# Fitting an antibody to the loops of NSE2

The surface this antibody covers is made mostly of loops, with a short stretch of helix and a little strand alongside. It belongs to the E3 SUMO-protein ligase NSE2 from Ancylostomatidae, the hookworm family, and mixes positive charges with hydrophobic side chains and exposed backbone.

The target sequence, possibly a single domain: MAVVGVVRSHKDPLGGGLIKDPVKSKHCGHVYDRATLQQYISDNRARHNACYQCPYSLCPSKKNMDMKDMVDCPEFLLS

The starting antibody Fv: VH: EVQLVESGGGLVKPGGSLKLSCTASGFIFSDFDMSWVRQTPEKRLEWVAFINSDGSYTYYPDTVKGRFTISRDNAENTLYLQMSSLKSEDTAIYYCARNEGPAIDYWGLGTTLTVSS VL: DIQMTQSPSSLSASLGGRVTITCKASQDIFKLLAWYQHKPGKGPRLLIHYASRLEPGIPSRFSGSGSGRDYSFSISNLEPEDVATYYCLQTRGSGSFGAGTKLELK

In silico complex, binder last:
């Protein structure tokens, strides 16, 4: 349950809903849902795509996404 | 409700300078990346400046790089665009824009810059 | 850079009808595409992100679909307030907008 005036809805850039299990990139600081990020990375690797960088608009990070570059970000849900 | 209110547009001669401001309310400004997007007289939309939430990274397309500077004051909930060496092709409506994930989710009403001799 | 080719540039349709607008990217954008409605004197309004996800408060008569390079946006049961210009935005790379589609009612 969101607390009125404290929690803002944050869209999952790779899915159709809100971020439920937040992880944060060490490289750009953007936050993703763990499950959809894992799927994005897995799908791109399976298709041998050369580029699967951060999906946030105009993100400066050009490195392909890797789960090893993520840290847990549970505090995202508290804000 | 999210509100973005631009100001500072006007008529400027070529070579001149102008600073646009955007006051944000209804959300925690320091949590969001922000942008300036302009609409040309031909109704084309062009992304002209980007700044991340803490101001540590900015981006500009080549058309304005070196002439435009985006900045933010998170304590005052204000976004800025300093424009210099203005050209006639910079004539446009300039929108303050909030970035959320893969999109811009809120735009202001815009402020008009006209560059004319 | 990724170019977006939006078509048609304008169209006219009857109240209650259906229209479809397309955007084609010069390369795969992996559904990182948004649709905007723009009316004179107002800022653009986000309707759809991630190719098909409706924003909160947007009526279900708006829809989007597509993958790869090819994306479509449709409005069903057209209403007078739908008169506007519509733009797509790709956000895979540095971001680029389609040229816009002006919708008018007959």
């Amino acid at each position: 349950m969101a607390v009125v005036g404290v929690v803002r809805s944050h869209k999952d850039p790779l899915g159709g809903g809100l971020i439920k299990d937040p992880v944060k990139s060490k490289h750009c600081g953007h936050v993703y849902d763990r499950a959809t990020l894992q799927q994005y990375i897995s799908d791109n690797r399976a298709r041998h795509n050369a580029c699967y960088q951060c999906p946030y608009s105009l993100c400066p990070s050009k490195k392909n996404m890797d789960m090893k570059d993520m840290v847990d970000c549970p505090e995202f849900l508290l804000s | 409700e999210v509100q973005l209110v631009e100001s500072g547009g006007g008529l400027v001669k070529p070579g001149g300078s102008l600073k646009l401001s955007c006051t944000a309310s209804g959300f925690i400004f320091s949590d969001f990346d922000m942008s300036w997007v302009r609409q040309t007289p031909e109704k084309r939309l062009e992304w002209v400046a980007f700044i991340n939430s803490d101001g540590s990274y900015t981006y500009y397309p080549d058309t304005v790089k070196g002439r435009f500077t985006i900045s933010r004051d998170n304590a005052e909930n204000t976004l800025y665009l300093q424009m210099s060496s203005l050209k006639s092709e910079d004539t446009a409506i300039y929108y303050c824009a909030r970035n959320e994930g893969p999109a811009i989710d809120y735009w202001g009403l815009g402020t008009t810059l006209t560059v004319s001799s | 850079d990724i170019q977006m080719t939006q078509s048609p540039s304008s169209l006219s349709a009857s109240l209650g009808g259906r229209v479809t607008i397309t955007c084609k990217a010069s390369q795969d954008i992996f559904k990182l595409l948004a649709w905007y409605q723009h009316k004179p004197g107002k800022g653009p309004r986000l309707l759809i992100h991630y190719a098909s996800r409706l924003e909160p408060g947007i009526p279900s008569r708006f829809s989007g679909s597509g993958s790869g390079r090819d994306y479509s946006f449709s409005i069903s049961n057209l209403e007078p307030e739908d008169v506007a210009t519509y733009y797509c935005l790709q956000t895979r790379g540095s971001g680029s907008f389609g040229a816009g589609t002006k919708l008018e009612l007959k």

All structures here are predicted, and every outcome is calculated from the modelled interface rather than measured. Antibody residues are marked VH or VL and numbered sequentially along each chain; residues without a chain label belong to the target. Each variant is compared with its parent, the best design so far.

## The loop around Lys11 and Leu14

The first variant combines VL Tyr50Gln with VL Glu55Tyr and is predicted to bind far worse. In the parent, VL Tyr50 of CDR-L2 lies against Leu14 and Gly15 and hydrogen-bonds to the Leu14 backbone, while VL Glu55 forms a salt bridge with Lys11. The variant cannot be placed reliably on the target. Losing the ring, the charge or both could be responsible.

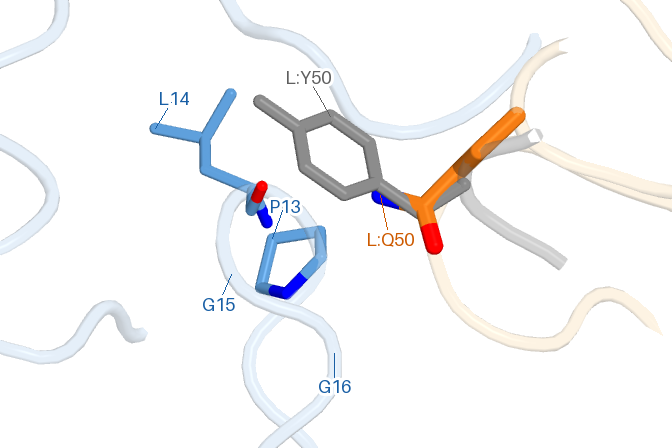
VL Tyr50Gln beside Pro13, Leu14, Gly15 and Gly16, with the old side chain gray, the new one orange and the target residues blue. Dashes in these pictures mark polar contacts in a single prediction; the text goes by what most predictions agree on, which may be fewer bonds.

VH Asp105Tyr with VL Ser94Gly is predicted to be neutral, so the parent stays. In CDR-H3, the tyrosine rests on Lys11 where the aspartate has no steady contact, while VL position 94 only grazes Leu58 either way. The antibody shifts, gaining contact with Arg8 and Cys51 but losing the hold of VL Tyr50 on its loop, and these changes may cancel.

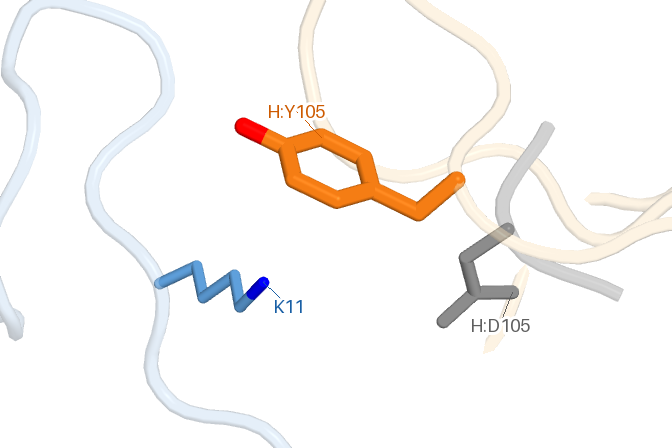
VH Asp105Tyr next to target Lys11.

Pairing VH Ala103Leu with VL Tyr50Leu is strongly disfavored by the calculation, and no dependable pose emerges. The CDR-H3 alanine sits at the edge of Ser57, where leucine may be too bulky. In VL, leucine keeps hydrophobic character but cannot supply the tyrosine's hydrogen bond. Either mutation could be at fault.

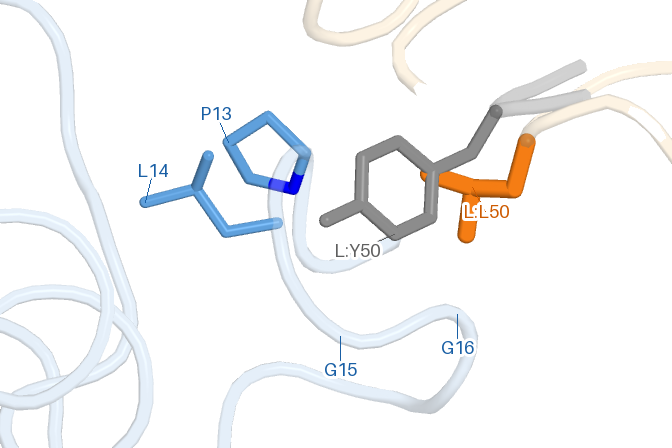
VL Tyr50Leu alongside the target stretch from Pro13 to Gly16.

## CDR-H3 against Ser57

VH Gly101Gln alone lowers predicted affinity. The glycine makes a backbone-to-backbone hydrogen bond with Ser57, an approach that may leave little room for a side chain. The variant's placement is too uncertain to confirm this.

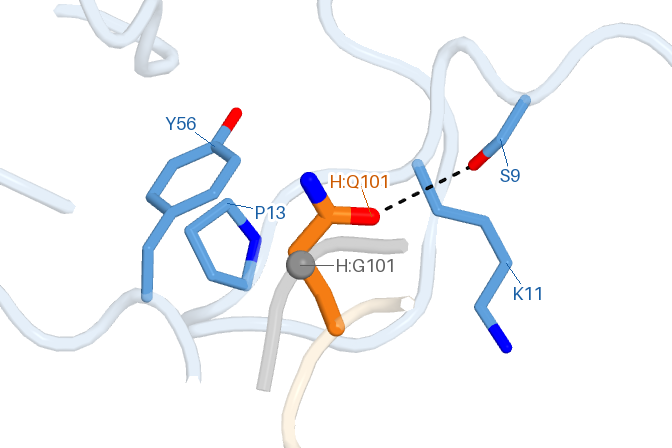
VH Gly101Gln among target Ser9, Lys11, Pro13 and Tyr56.

With VH Gly26Asp and VH Pro102Leu, the modelled interface deteriorates sharply. The glycine, in CDR-H1, has no stable target contact, whereas the proline sits against Pro13 and bonds to Ser57 through its backbone. The proline is the obvious suspect, but the variant has no trustworthy pose, and replacing a glycine can also reshape a loop.

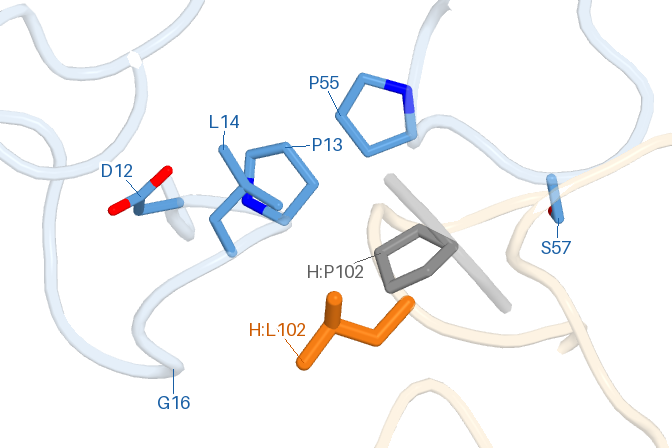
VH Pro102Leu with target residues including Pro13, Pro55 and Ser57.

## CDR-L1 and the helix

VH Phe27Ile together with VL Phe30Gln is predicted to bind far better, and this variant becomes the parent. The VL phenylalanine leans on Asn49; the glutamine instead meets Asn44 in the helix, hydrogen-bonding to it and to the Cys51 backbone. An amide can both donate and accept hydrogen bonds, which plausibly suits this polar patch.

VH position 27 merely trades a glancing contact with Arg8 for one with Val6, though its contribution cannot be separated. The antibody also repositions: VL His49 gains bonds to the backbone of Asp12 and Gly15, and VL Tyr50 loses its bond to Leu14.

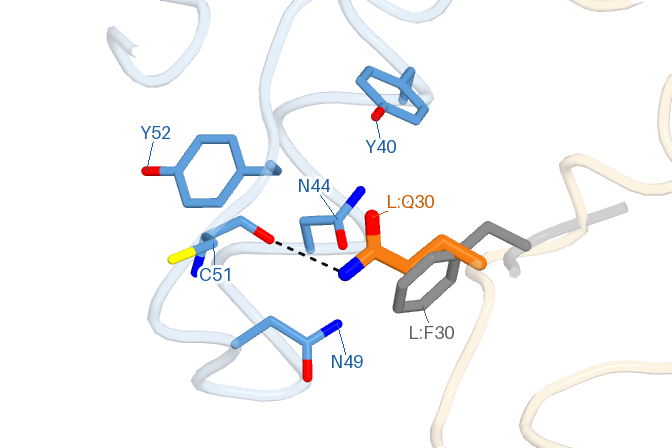
VL Phe30Gln near target Tyr40, Asn44, Asn49, Cys51 and Tyr52.

## Between Leu58 and the Ser9 loop

The calculation strongly disfavors VH Phe50Met combined with VL Glu55Tyr. In CDR-H2, methionine still contacts Leu58 as the phenylalanine does. The tyrosine, however, replaces a salt bridge to Lys11 with a hydrogen bond. The salt bridge that VH Asp105 makes with Lys11 in this parent also disappears, as do the VL His49 bonds. Poorer charge pairing is a likely cause, although the methionine may contribute.

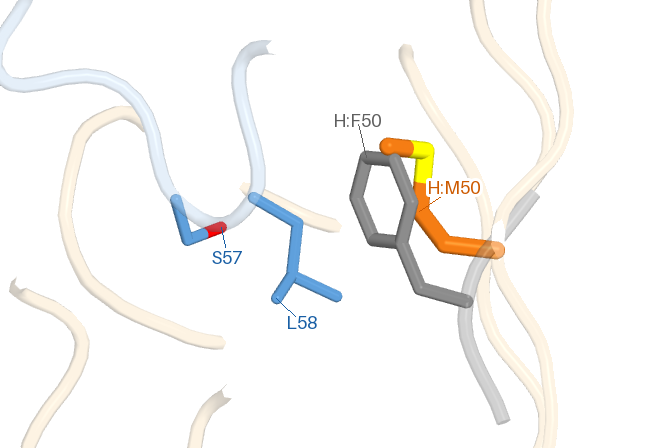
VH Phe50Met beside target Ser57 and Leu58.

VH Phe32Tyr is predicted to be beneficial and is carried forward. This CDR-H1 ring already lies against Ser9, and tyrosine keeps that contact while adding a hydrogen bond to the Ser9 backbone. The new bond apparently outweighs the one that VH Glu100 loses to the same serine.

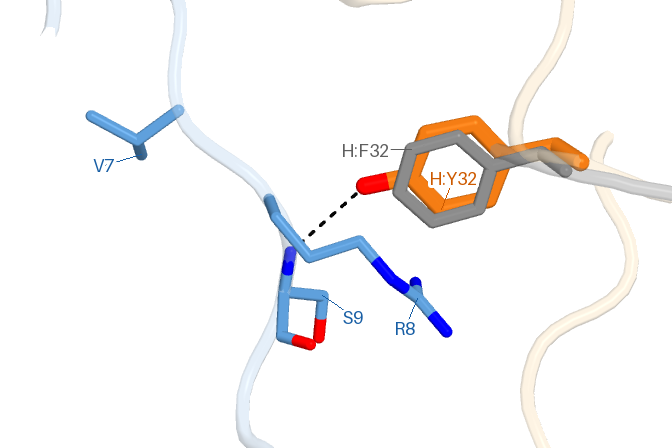
VH Phe32Tyr with target Val7, Arg8 and Ser9.

## The tip of CDR-H3

Predicted affinity is much lower with VH Ala103His. The backbone bond from this position to Ser57 survives, but VH Asp105 loses its salt bridge with Lys11 and VL His49 its bond to Asp12. As with the earlier leucine, extra bulk here may unsettle the surrounding interface.

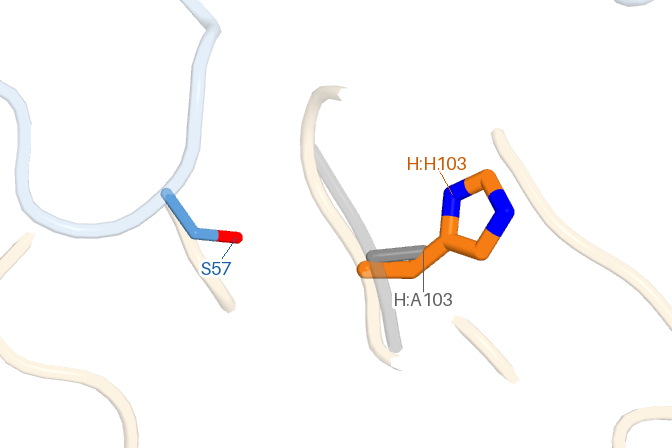
VH Ala103His next to target Ser57.

With VH Pro102Met and VL Ile29Val, the modelled interface improves, and both join the parent. The contacts do not explain why. Methionine only brushes Pro13, Pro55, Tyr56 and Ser57, giving up the proline's firmer packing and backbone bond, and VL position 29 makes no steady contact before or after.

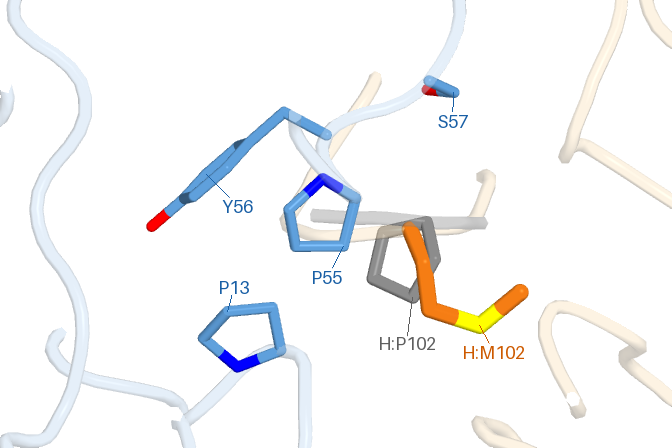
VH Pro102Met among target Pro13, Pro55, Tyr56 and Ser57.

## The rings over Leu14 and Leu58

VL Asp28Tyr plus VL Tyr50Gly is predicted to be highly deleterious. In the parent, the aspartate forms a salt bridge with Arg47 and a hydrogen bond with Asn49, and VL Tyr50 nestles against Leu14 and Tyr40. Neither replacement holds a target contact, and the pose shifts. Both losses could matter.

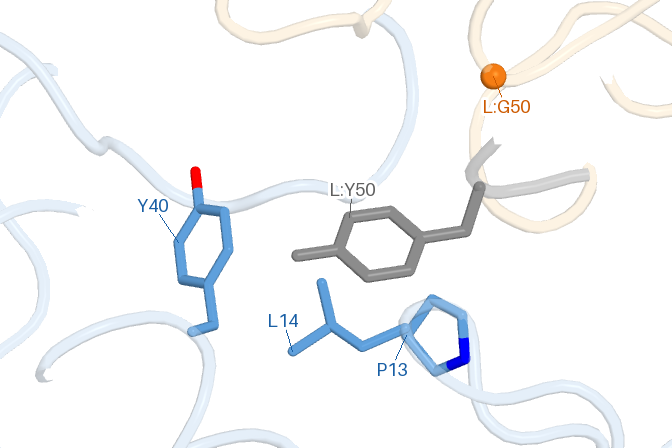
VL Tyr50Gly near target Pro13, Leu14 and Tyr40.

On its own, VH Tyr59Gly is predicted to bind much worse. This CDR-H2 tyrosine covers Leu58, whereas glycine scarcely reaches Pro60. The antibody moves and VH Tyr32 lets go of Ser9, suggesting that the ring helps set the orientation of the whole Fv.

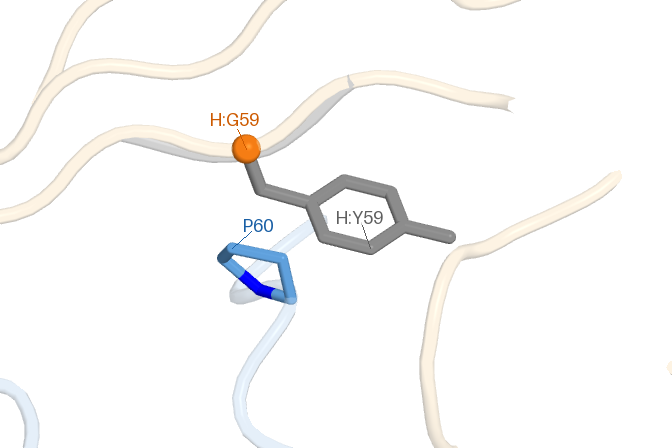
VH Tyr59Gly near target Pro60, with the old binder laid onto the new pose.

Combining VH Tyr59Gly with VL Tyr50Gln is also heavily disfavored by the calculation. Again the glycine leaves Leu58 and the pose shifts, while the glutamine exchanges packing against Leu14 and Tyr40 for a faint touch on Pro13. Since the VH mutation is so costly alone, this says little about the glutamine.

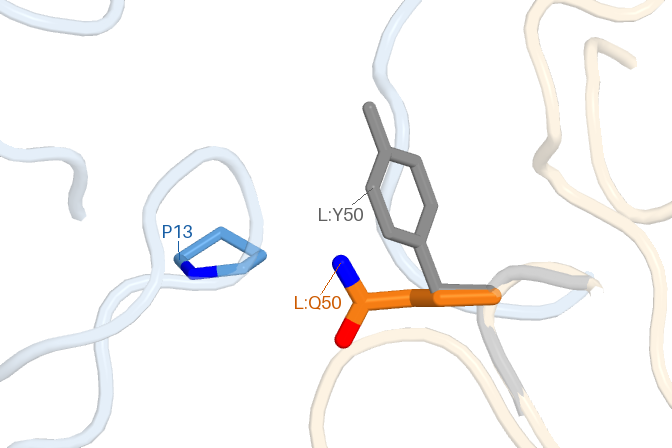
VL Tyr50Gln near target Pro13, with the old binder superimposed on the new pose.

## The VH loops facing Arg8 to Pro13

VH Gly101Leu with VL Ser94Leu gives far lower predicted affinity and no reliable pose. The CDR-L3 serine only skims Leu58, while the glycine bonds to the Ser57 backbone. The result fits the crowding inferred for VH Gly101Gln, though the VL leucine may share the blame.

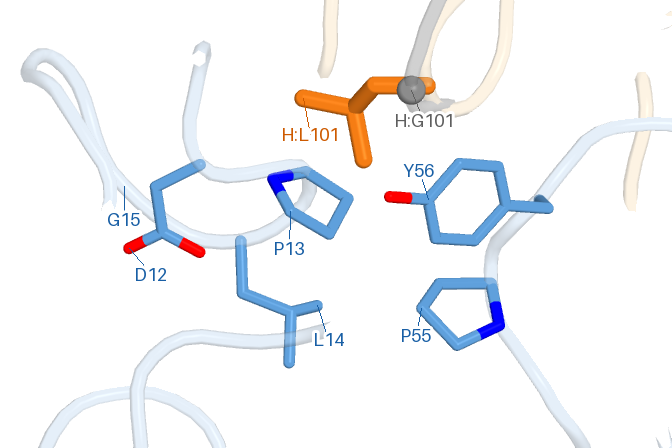
VH Gly101Leu with target residues including Pro13, Leu14, Pro55 and Tyr56.

VH Asp31Ile leaves predicted affinity about the same and is not kept. Both side chains rest against Arg8 from CDR-H1, so a negative charge seems unnecessary here. Elsewhere, VL Leu32 gains packing against Tyr40 while VH Tyr32 loses its packing against Ser9.

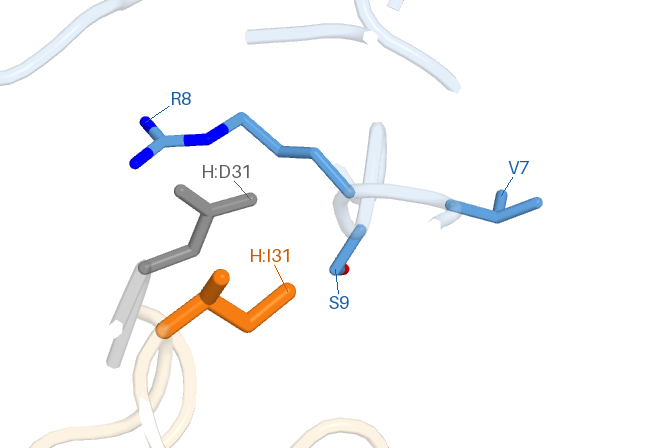
VH Asp31Ile beside target Val7, Arg8 and Ser9.

VH Glu100Leu makes the modelled interface deteriorate markedly. The leucine sits more closely against Ser9 and Lys11 than this CDR-H3 glutamate does, yet VL His49 and VL Arg53 lose their bonds to the backbone of Asp12 and Leu14, respectively. Added packing may be poor compensation for those bonds and for a negative charge near the lysine.

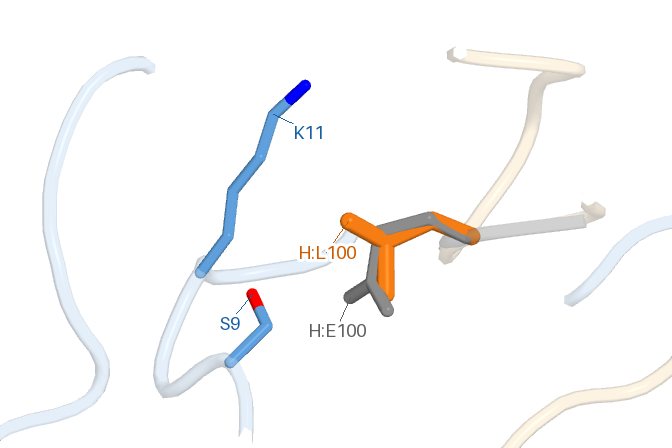
VH Glu100Leu next to target Ser9 and Lys11.

## The whole interface

The best design carries VH Phe27Ile, VH Phe32Tyr, VH Pro102Met, VL Ile29Val and VL Phe30Gln. It is predicted to bind far better than the starting antibody, and its interface is modelled with confidence.

Its sequence: VH: EVQLVESGGGLVKPGGSLKLSCTASGIIFSDYDMSWVRQTPEKRLEWVAFINSDGSYTYYPDTVKGRFTISRDNAENTLYLQMSSLKSEDTAIYYCARNEGMAIDYWGLGTTLTVSS VL: DIQMTQSPSSLSASLGGRVTITCKASQDVQKLLAWYQHKPGKGPRLLIHYASRLEPGIPSRFSGSGSGRDYSFSISNLEPEDVATYYCLQTRGSGSFGAGTKLELK

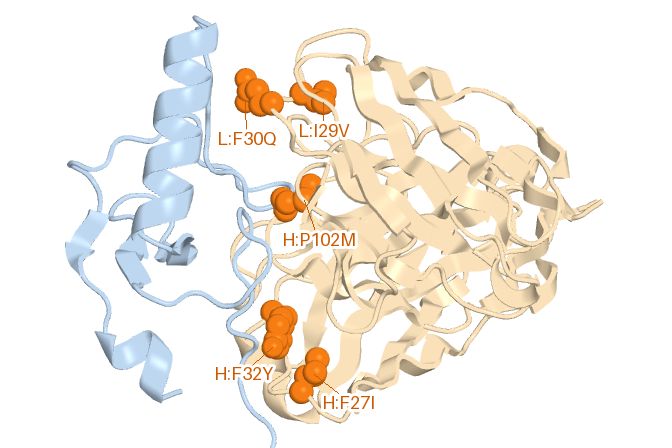
The final complex, with the target pale blue, the binder pale orange and the side chains that differ from the start as orange spheres.

The predictions favor aromatic side chains over the target's exposed leucines: VH Tyr59 on Leu58, flanked by VH Trp47 and VH Phe50, and probably VL Tyr50 on Leu14, although it is never mutated alone. They also favor acids near the basic residues, with VL Glu55, VH Asp105 and VH Glu100 around Lys11 and VL Asp28 at Arg47. That preference depends on the pose, since VH Asp105 appears replaceable before its salt bridge forms.

At polar patches and exposed backbone, the calculation prefers hydrogen-bonding partners, most clearly VH Tyr32 at Ser9 and probably VL Gln30 by Asn44 and Cys51. Against Ser57, it prefers glycine at VH position 101 and alanine at VH position 103, with room for methionine between them. The predictions argue against enlarging those small residues, stripping the rings from the leucines, or removing acids that already reach Lys11.